Mutational analysis of a nanobody designed against SoxS

SoxS is a transcriptional regulator of the superoxide response in Enterobacterales. The site addressed here was a largely helical surface that combined nonpolar side chains with flanking charged groups. Every structure was predicted, and each verdict on binding came from evaluating the modelled interface rather than from an experiment.

Target sequence: MSHQQIVQTLIEWIDEHIDQPLNIDVVARKSGYSKWYLQRMFRQVMHQTLGDYIRQRRLSMAAVELRTTQRPIFDIAMDLGYVSQQTFSRVFRREFDRTPSDYRHQISA

Starting nanobody (VHH): QVQLVESGGGLVQAGGSLRLSCAASGFTLSYAPLAWYRQAPGKEREWVAAILSSPSRIKYADSVKGRFTISRDNAKNTVYLQMNSLKPEDTAVYYCYVVDGREYWGQGTQVTVSA

Predicted starting complex, target first:
């Protein structure tokens, strides 16, 4: 099985479980591969770490939810596994150059 | 170069149906969060339906619940909006909106519902 096929299967599993606690340890136990080998394969195929992929996917989900619901930003952050709204806001701003609140109220940049 | 192309708009009488498509090129839509927006003349753009990551995370605006259905066909790299029981108030340009690290907007497709 090629690295591309292995990584594609892992991505599909990750996306189906994206709202649950996920990190390299969880994915390694699920897949049966070592953490080092997973990161090597993921970097080779996706050109990013597994952790970066999970973070990007979660932030993308948050971005859509911010503009499609009126759910409190706190609740969105907690559902995505952040320990606090402050942590979520800092990470979100780094990725989207706006706070979650600003992003919610500005449909286009 | 990422591109989103909406299609399926047109003129339809009240009570009728249309199916909009959003086809992506330059990236894979599988499990990427996507929303449909609409903008009537002189109005602000408003969201209509969203599919966040999997089919089980679908949301609708109250004004369209029970009438509109969003779905995804990963084999065709396309997301659909089935619009039934259309009303004149549904008249708008409909836009596809996708987030995959960055936000992307389509060019829009016109839907006109006559009385």
């Amino acid at each position: 099985m090629s690295h591309q096929q292995i990584v594609q299967t892992l991505i599909e599993w990750i996306d189906e479980h994206i709202d649950q606690p996920l990190n390299i340890d969880v994915v390694a136990r699920k897949s049966g591969y070592s953490k080092w080998y997973l990161q090597r394969m993921f970097r080779q195929v996706m050109h990013q770490t597994l952790g970066d992929y999970i973070r990007q996917r979660r932030l993308s989900m948050a971005a859509v939810e911010l503009r499609t619901t009126q759910r409190p930003i706190f609740d969105i952050a907690m559902d995505l596994g952040y320990v606090s709204q402050q942590t979520f806001s800092r990470v979100f701003r780094r990725e989207f150059d706006r706070t979650p609140s600003d992003y919610r109220h500005q449909i286009s940049a | 170069q990422v591109q989103l192309v909406e299609s399926g708009g047109g003129l339809v009488q009240a009570g009728g149906s249309l199916r909009l498509s959003c086809a992506a090129s330059g990236f894979t839509l599988s499990y990427a969060p996507l929303a449909w927006y609409r903008q009537a003349p002189g109005k602000e753009r408003e969201w209509v339906a969203a599919i966040l990551s999997s089919p089980s995370r679908i949301k609708y605006a109250d004004s369209v619940k029970g009438r509109f259905t969003i779905s995804r066909d990963n084999a065709k790299n396309t997301v659909y909006l089935q619009m039934n029981s259309l009303k004149p108030e549904d008249t708008a340009v409909y836009y596809c909106y996708v987030v995959d690290g960055r936000e992307y907007w389509g060019q829009g497709t016109q839907v006109t519902v006559s009385a």

Residues were numbered sequentially along each chain, without an antibody numbering scheme. In the starting model, binder Pro33 and Val99 lay against the target helix bearing Ser60 and Val64, while binder Asp100 and Glu103 paired with target arginines. Each candidate carried one mutation and was compared with the current lead, initially the starting nanobody.

1. Y31W, in CDR1, left computed binding about the same. Binder Tyr31 had rested on target Asp15 and hydrogen-bonded to Glu16. Tryptophan kept only the Asp15 contact, suggesting that the hydrogen bond contributed little. The mutation was not retained.

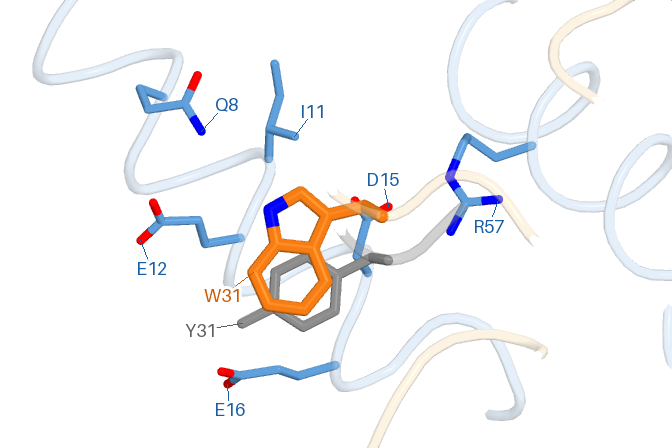
Y31W near target Asp15 and Glu16, with the old side chain in gray, the new one in orange and target residues in blue. These views use one predicted model apiece and draw its polar contacts as dashes; the text counts only contacts that most of the models share.

2. K59G, in CDR2, made no appreciable difference to the prediction. Binder Lys59 had leaned on target Thr69, whereas glycine had no stable partner, and binder Trp47 lost its hydrogen bond to the backbone of target Thr68. Both contacts appeared dispensable, and the current lead stood.

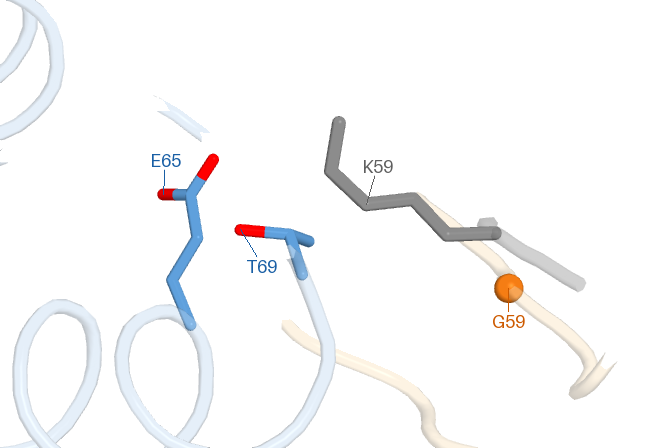
K59G beside target Glu65 and Thr69.

3. With Y31G, computed binding went up. Replacing the CDR1 tyrosine with glycine removed the hydrogen bond to target Glu16 and left only glancing contact with target Asp15 and Arg57. Elsewhere, binder Arg57 approached the like-charged target Arg71. These contacts did not explain the gain, although glycine may have let the loop settle more comfortably than either aromatic residue had. This candidate became the current lead.

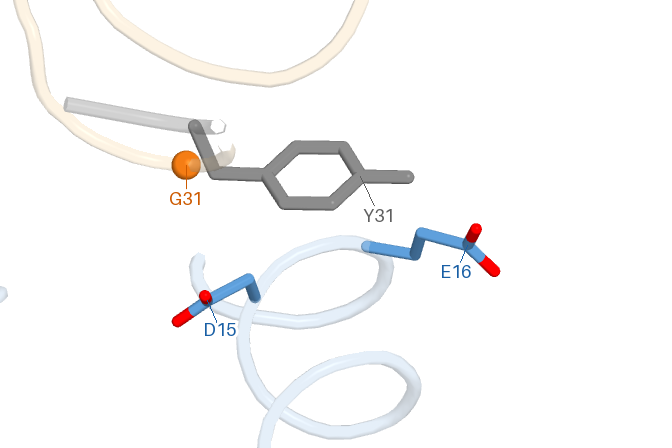
Y31G beside target Asp15 and Glu16.

4. G101W, in CDR3, came out behind in the prediction. The backbone of binder Gly101 had hydrogen-bonded to target Ser60; tryptophan lay against target Gln56 but lacked that bond. A rigid indole on a polar surface was probably poor compensation, and glycine was kept.

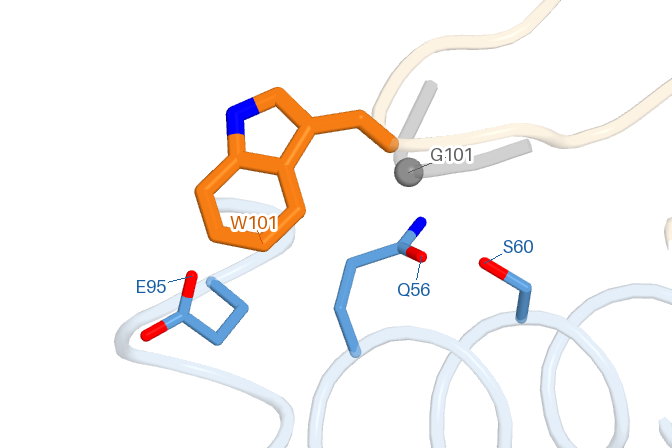
G101W among target Gln56, Ser60 and Glu95.

5. The calculation was indifferent to S53N. In CDR2, binder Ser53 had touched target Met61, and the longer asparagine reached Ile18 as well. A polar amide presumably gained little from these nonpolar neighbours, so the additional contact brought no change of lead.

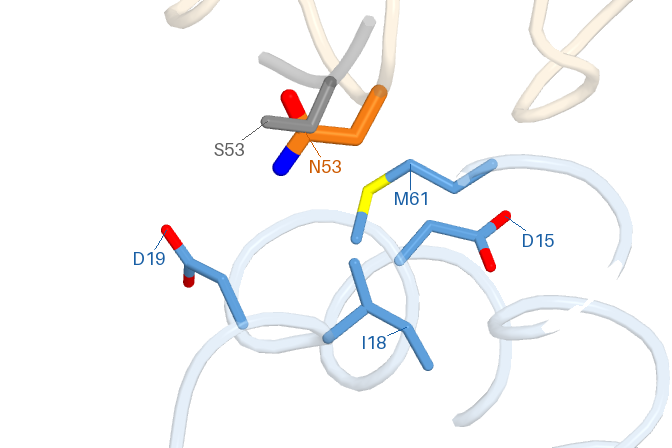
S53N near target Asp15, Ile18, Asp19 and Met61.

6. A35N weakened the modelled interaction. Binder Ala35, in CDR1, had only grazed target Thr68, and asparagine only grazed Val64. Larger changes occurred in CDR2, where binder Ala50, Leu52 and Ser53 lost contact with target Thr68, Glu65 and Met61, respectively. New contacts, including a salt bridge from binder Lys59 to target Glu65, did not compensate. The larger, polar side chain may have disturbed the seating of CDR2, and it was discarded.

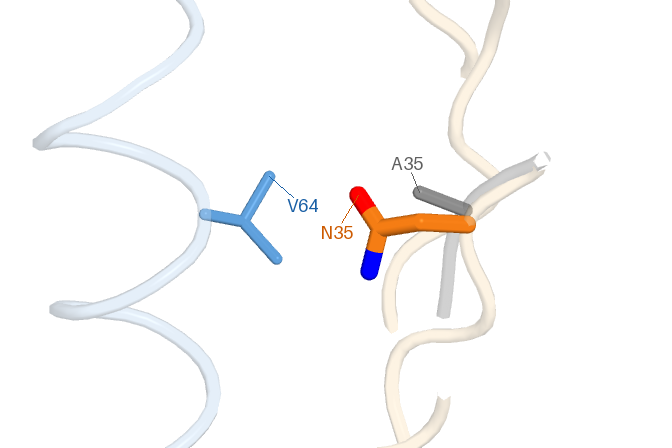
A35N beside target Val64, with the old binder superimposed on the new pose.

7. P33W was far less likely to bind, by the model. Binder Pro33, in CDR1, had fitted against target Ser60, Met61 and Val64. With tryptophan, no reliable binding arrangement emerged, so new contacts could not be assigned. The likely reason was that a space suited to proline's compact ring could not accommodate an indole. Proline was kept.

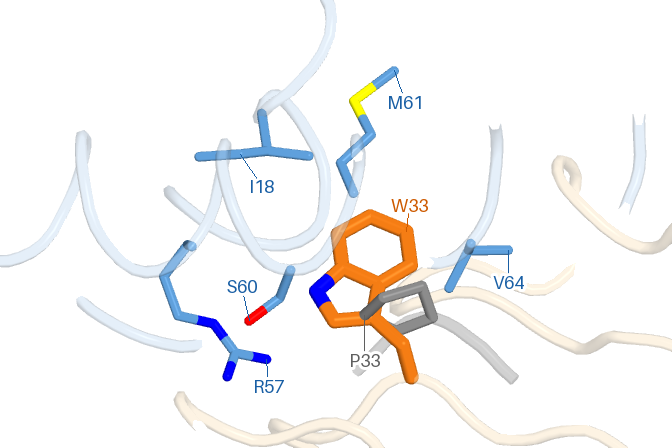
P33W near target Ser60, Met61 and Val64.

8. L52I was favored by the calculation. In CDR2, binder Leu52 had contacted target Val64 and Glu65. Isoleucine kept Glu65 and exchanged Val64 for Met61, which binder Ser53 no longer touched. Because the two residues are isomers, shape was the probable cause: branching nearer the backbone may have presented a better nonpolar surface to the methionine. The mutation joined Y31G in the current lead.

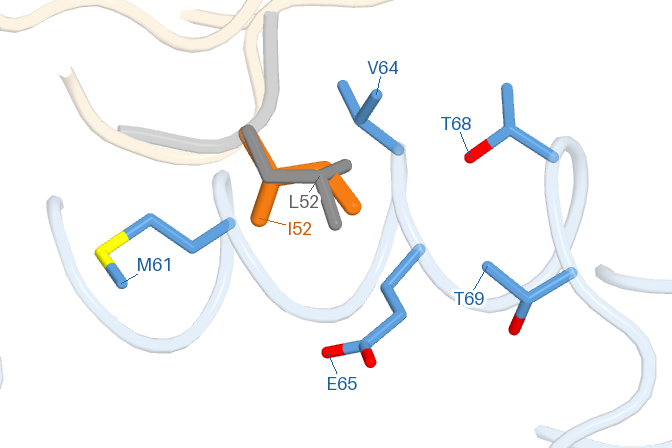
L52I among target Met61, Val64 and Glu65.

9. G101R strengthened the modelled interaction. Binder Arg101 preserved glycine's backbone hydrogen bond to target Ser60 and added packing against Gln56. Binder Arg45, Tyr97 and Glu103 gained contacts with target Ala109, Val64 and Ser108, respectively, although Glu103 stopped packing against target Tyr103. The contrast with tryptophan suggested that a large residue was useful here if it was flexible enough to leave the backbone bond intact. The current lead became Y31G/L52I/G101R.

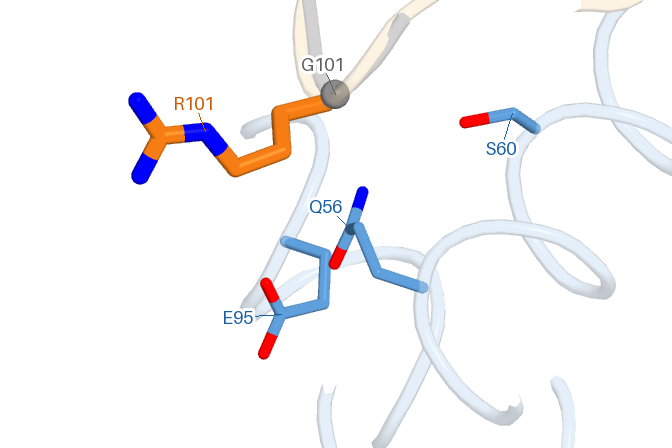
G101R among target Gln56, Ser60 and Glu95.

10. After S56G, computed binding was essentially unchanged. Binder Ser56, in CDR2, had hydrogen-bonded to target Asp19, whereas glycine made no lasting contact. The bond between binder Glu103 and target Ser108 also disappeared. Such bonds may offer little where water can replace them, and the mutation was not adopted.

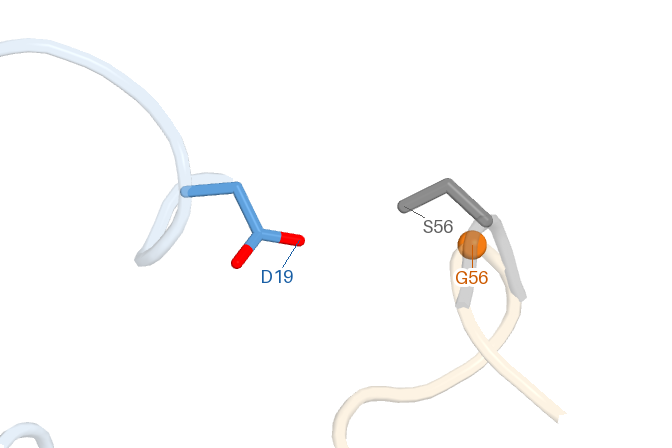
S56G beside target Asp19.

11. P33I came out far behind in the prediction. Isoleucine retained proline's contacts with target Ser60 and Val64 but missed Met61, and the nanobody shifted on the target. Binder Ile52 also lost Met61, Ala50 lost target Thr68, and Ser30 lost a backbone hydrogen bond with target Arg57. New contacts from binder Tyr37 and Lys59 did not offset this. Together with P33W, the result implied that proline's compact shape or backbone constraint mattered more than hydrophobicity alone. Proline again stayed.

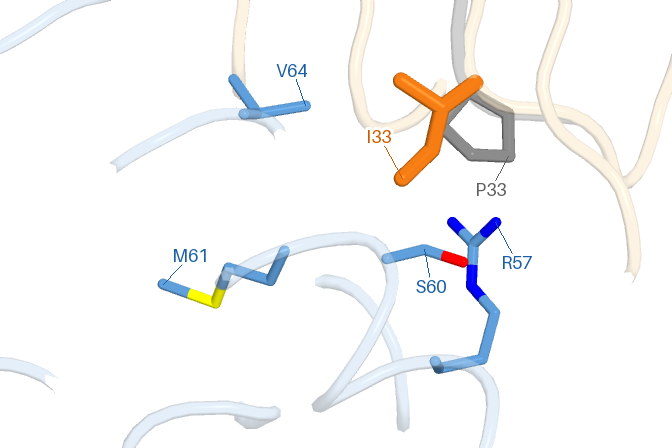
P33I near target Ser60, Met61 and Val64, with the old binder overlaid on the new pose.

12. Computed binding fell sharply with V99T. Binder Val99, in CDR3, had nestled among target Ser60, Ala63, Val64 and Phe96; threonine retained only Ser60. Binder Tyr97 lost its contacts with target Val64 and Arg67, and the backbone bond between binder Ser30 and target Arg57 also broke. Threonine resembles valine in shape but replaces a methyl with a hydroxyl, which was probably costly to bury in this mostly nonpolar patch. The candidate was set aside.

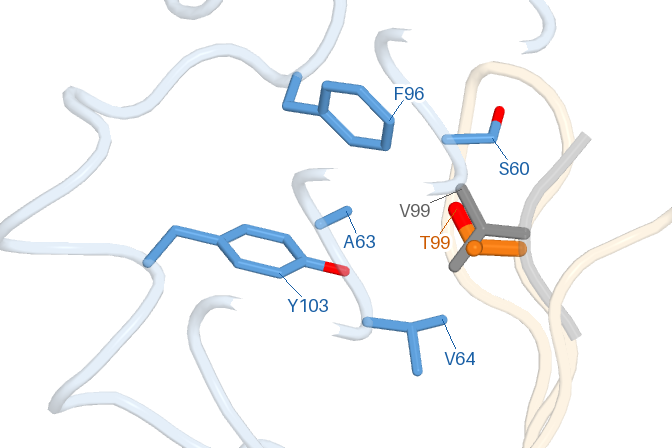
V99T among target Ser60, Ala63, Val64 and Phe96.

13. S54H came out level with the current lead in the prediction. Binder Ser54, in CDR2, had no consistent target contact, and histidine merely brushed target Asp15 and Glu16. The position seemed too peripheral to matter much, and serine remained.

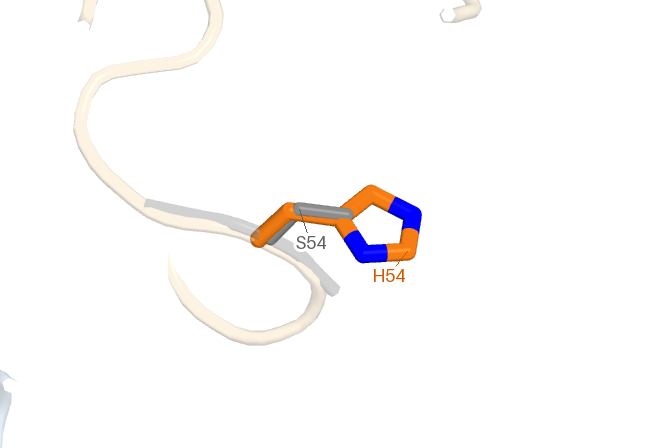
S54H, with no target residue near enough to be drawn.

14. A32R was strongly disfavored by the calculation. In CDR1, binder Ala32 had scarcely reached target Arg57, whereas the new arginine pressed against it, bringing two positive charges together. Binder Ser30 and Arg101 lost their backbone hydrogen bonds with target Arg57 and Ser60, respectively. Repulsion and crowding were both plausible causes, and alanine was retained.

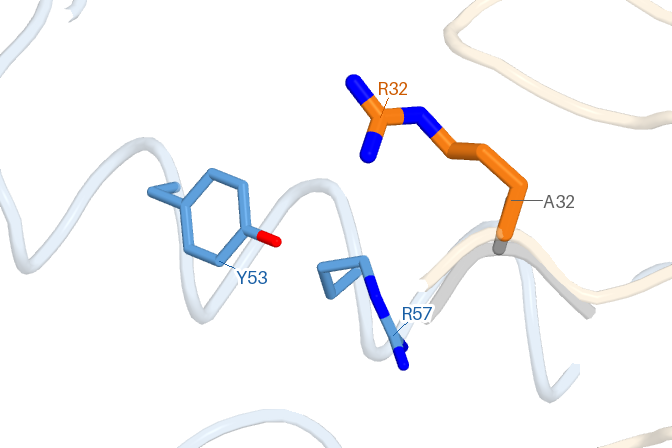
A32R beside target Tyr53 and Arg57.

15. Y97H, in CDR3, came out ahead in the prediction. Binder Tyr97 had packed against target Val64 and hydrogen-bonded to Arg67 and Tyr103, while histidine only skimmed the latter two. Binder Glu103 regained its packing against target Tyr103 but lost its bond to Ser108, and binder Arg45 left target Ala109. The smaller ring may have eased crowding, but the contacts offered no clear explanation. The mutation entered the current lead.

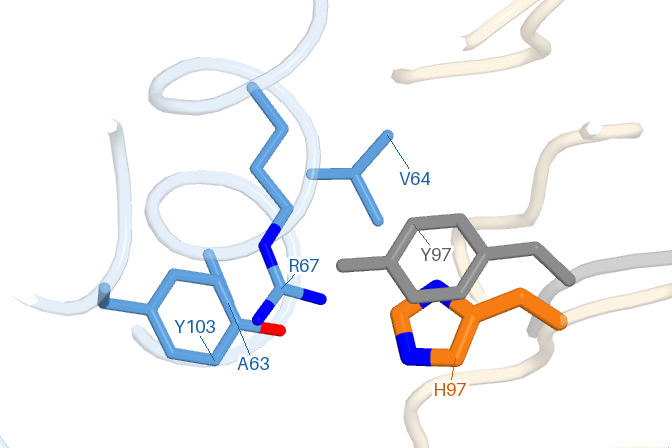
Y97H among target Ala63, Val64, Arg67 and Tyr103.

16. I52P made the modelled interaction much weaker. Proline touched target Val64 in place of isoleucine's partners, Met61 and Glu65. Binder Ser53 and Ser56 lost their hydrogen bonds to target Asp19, and binder Arg57 lost its salt bridge to Glu65. Binder Ser53 and Lys59 took over contact with Met61 and Glu65, without rescuing the prediction. Proline's restricted backbone probably reshaped CDR2, and isoleucine was kept.

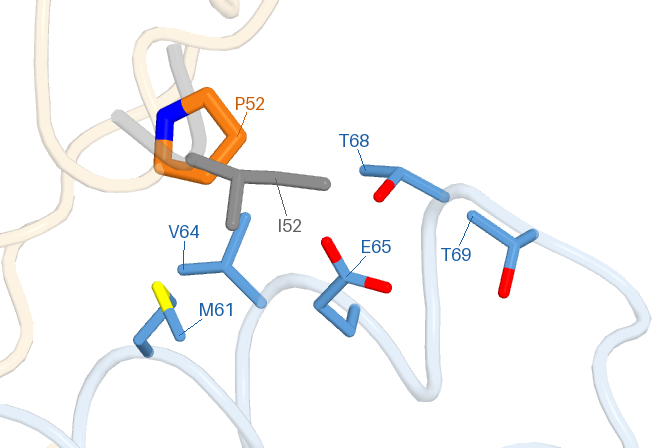
I52P among target Met61, Val64 and Glu65.

The best design overall was Y31G/L52I/Y97H/G101R. Its interface was modelled with confidence, and its predicted binding was far better than that of the starting nanobody.

Final sequence: QVQLVESGGGLVQAGGSLRLSCAASGFTLSGAPLAWYRQAPGKEREWVAAIISSPSRIKYADSVKGRFTISRDNAKNTVYLQMNSLKPEDTAVYYCHVVDRREYWGQGTQVTVSA

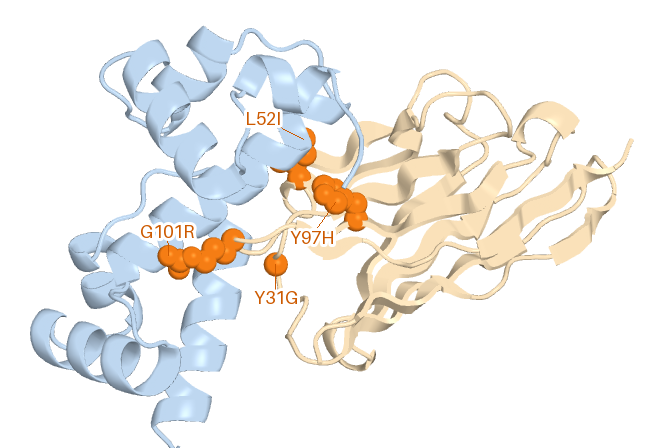
The final complex, with the target in pale blue, the binder in pale orange and side chains differing from the start as orange spheres.

The predictions favored a closely fitted nonpolar centre over target Ser60, Met61, Ala63, Val64 and Phe96, supplied by proline at binder position 33, valine at 99 and isoleucine at 52. They also preferred glycine at binder position 31, histidine at 97, and arginine at 101 with its backbone bond to target Ser60 intact. Around this centre, binder Asp100 paired with target Arg57, binder Glu103 with target Arg67 and Arg98, and binder Arg57 with target Asp19 and Glu65, although these binder residues were never mutated. The changes tried at binder positions 53, 54, 56 and 59 mattered little. The calculations argued against larger replacements for Pro33, polar substitutions at 35 or 99, proline at 52, tryptophan at 101, and a bulky positive residue at 32 facing target Arg57.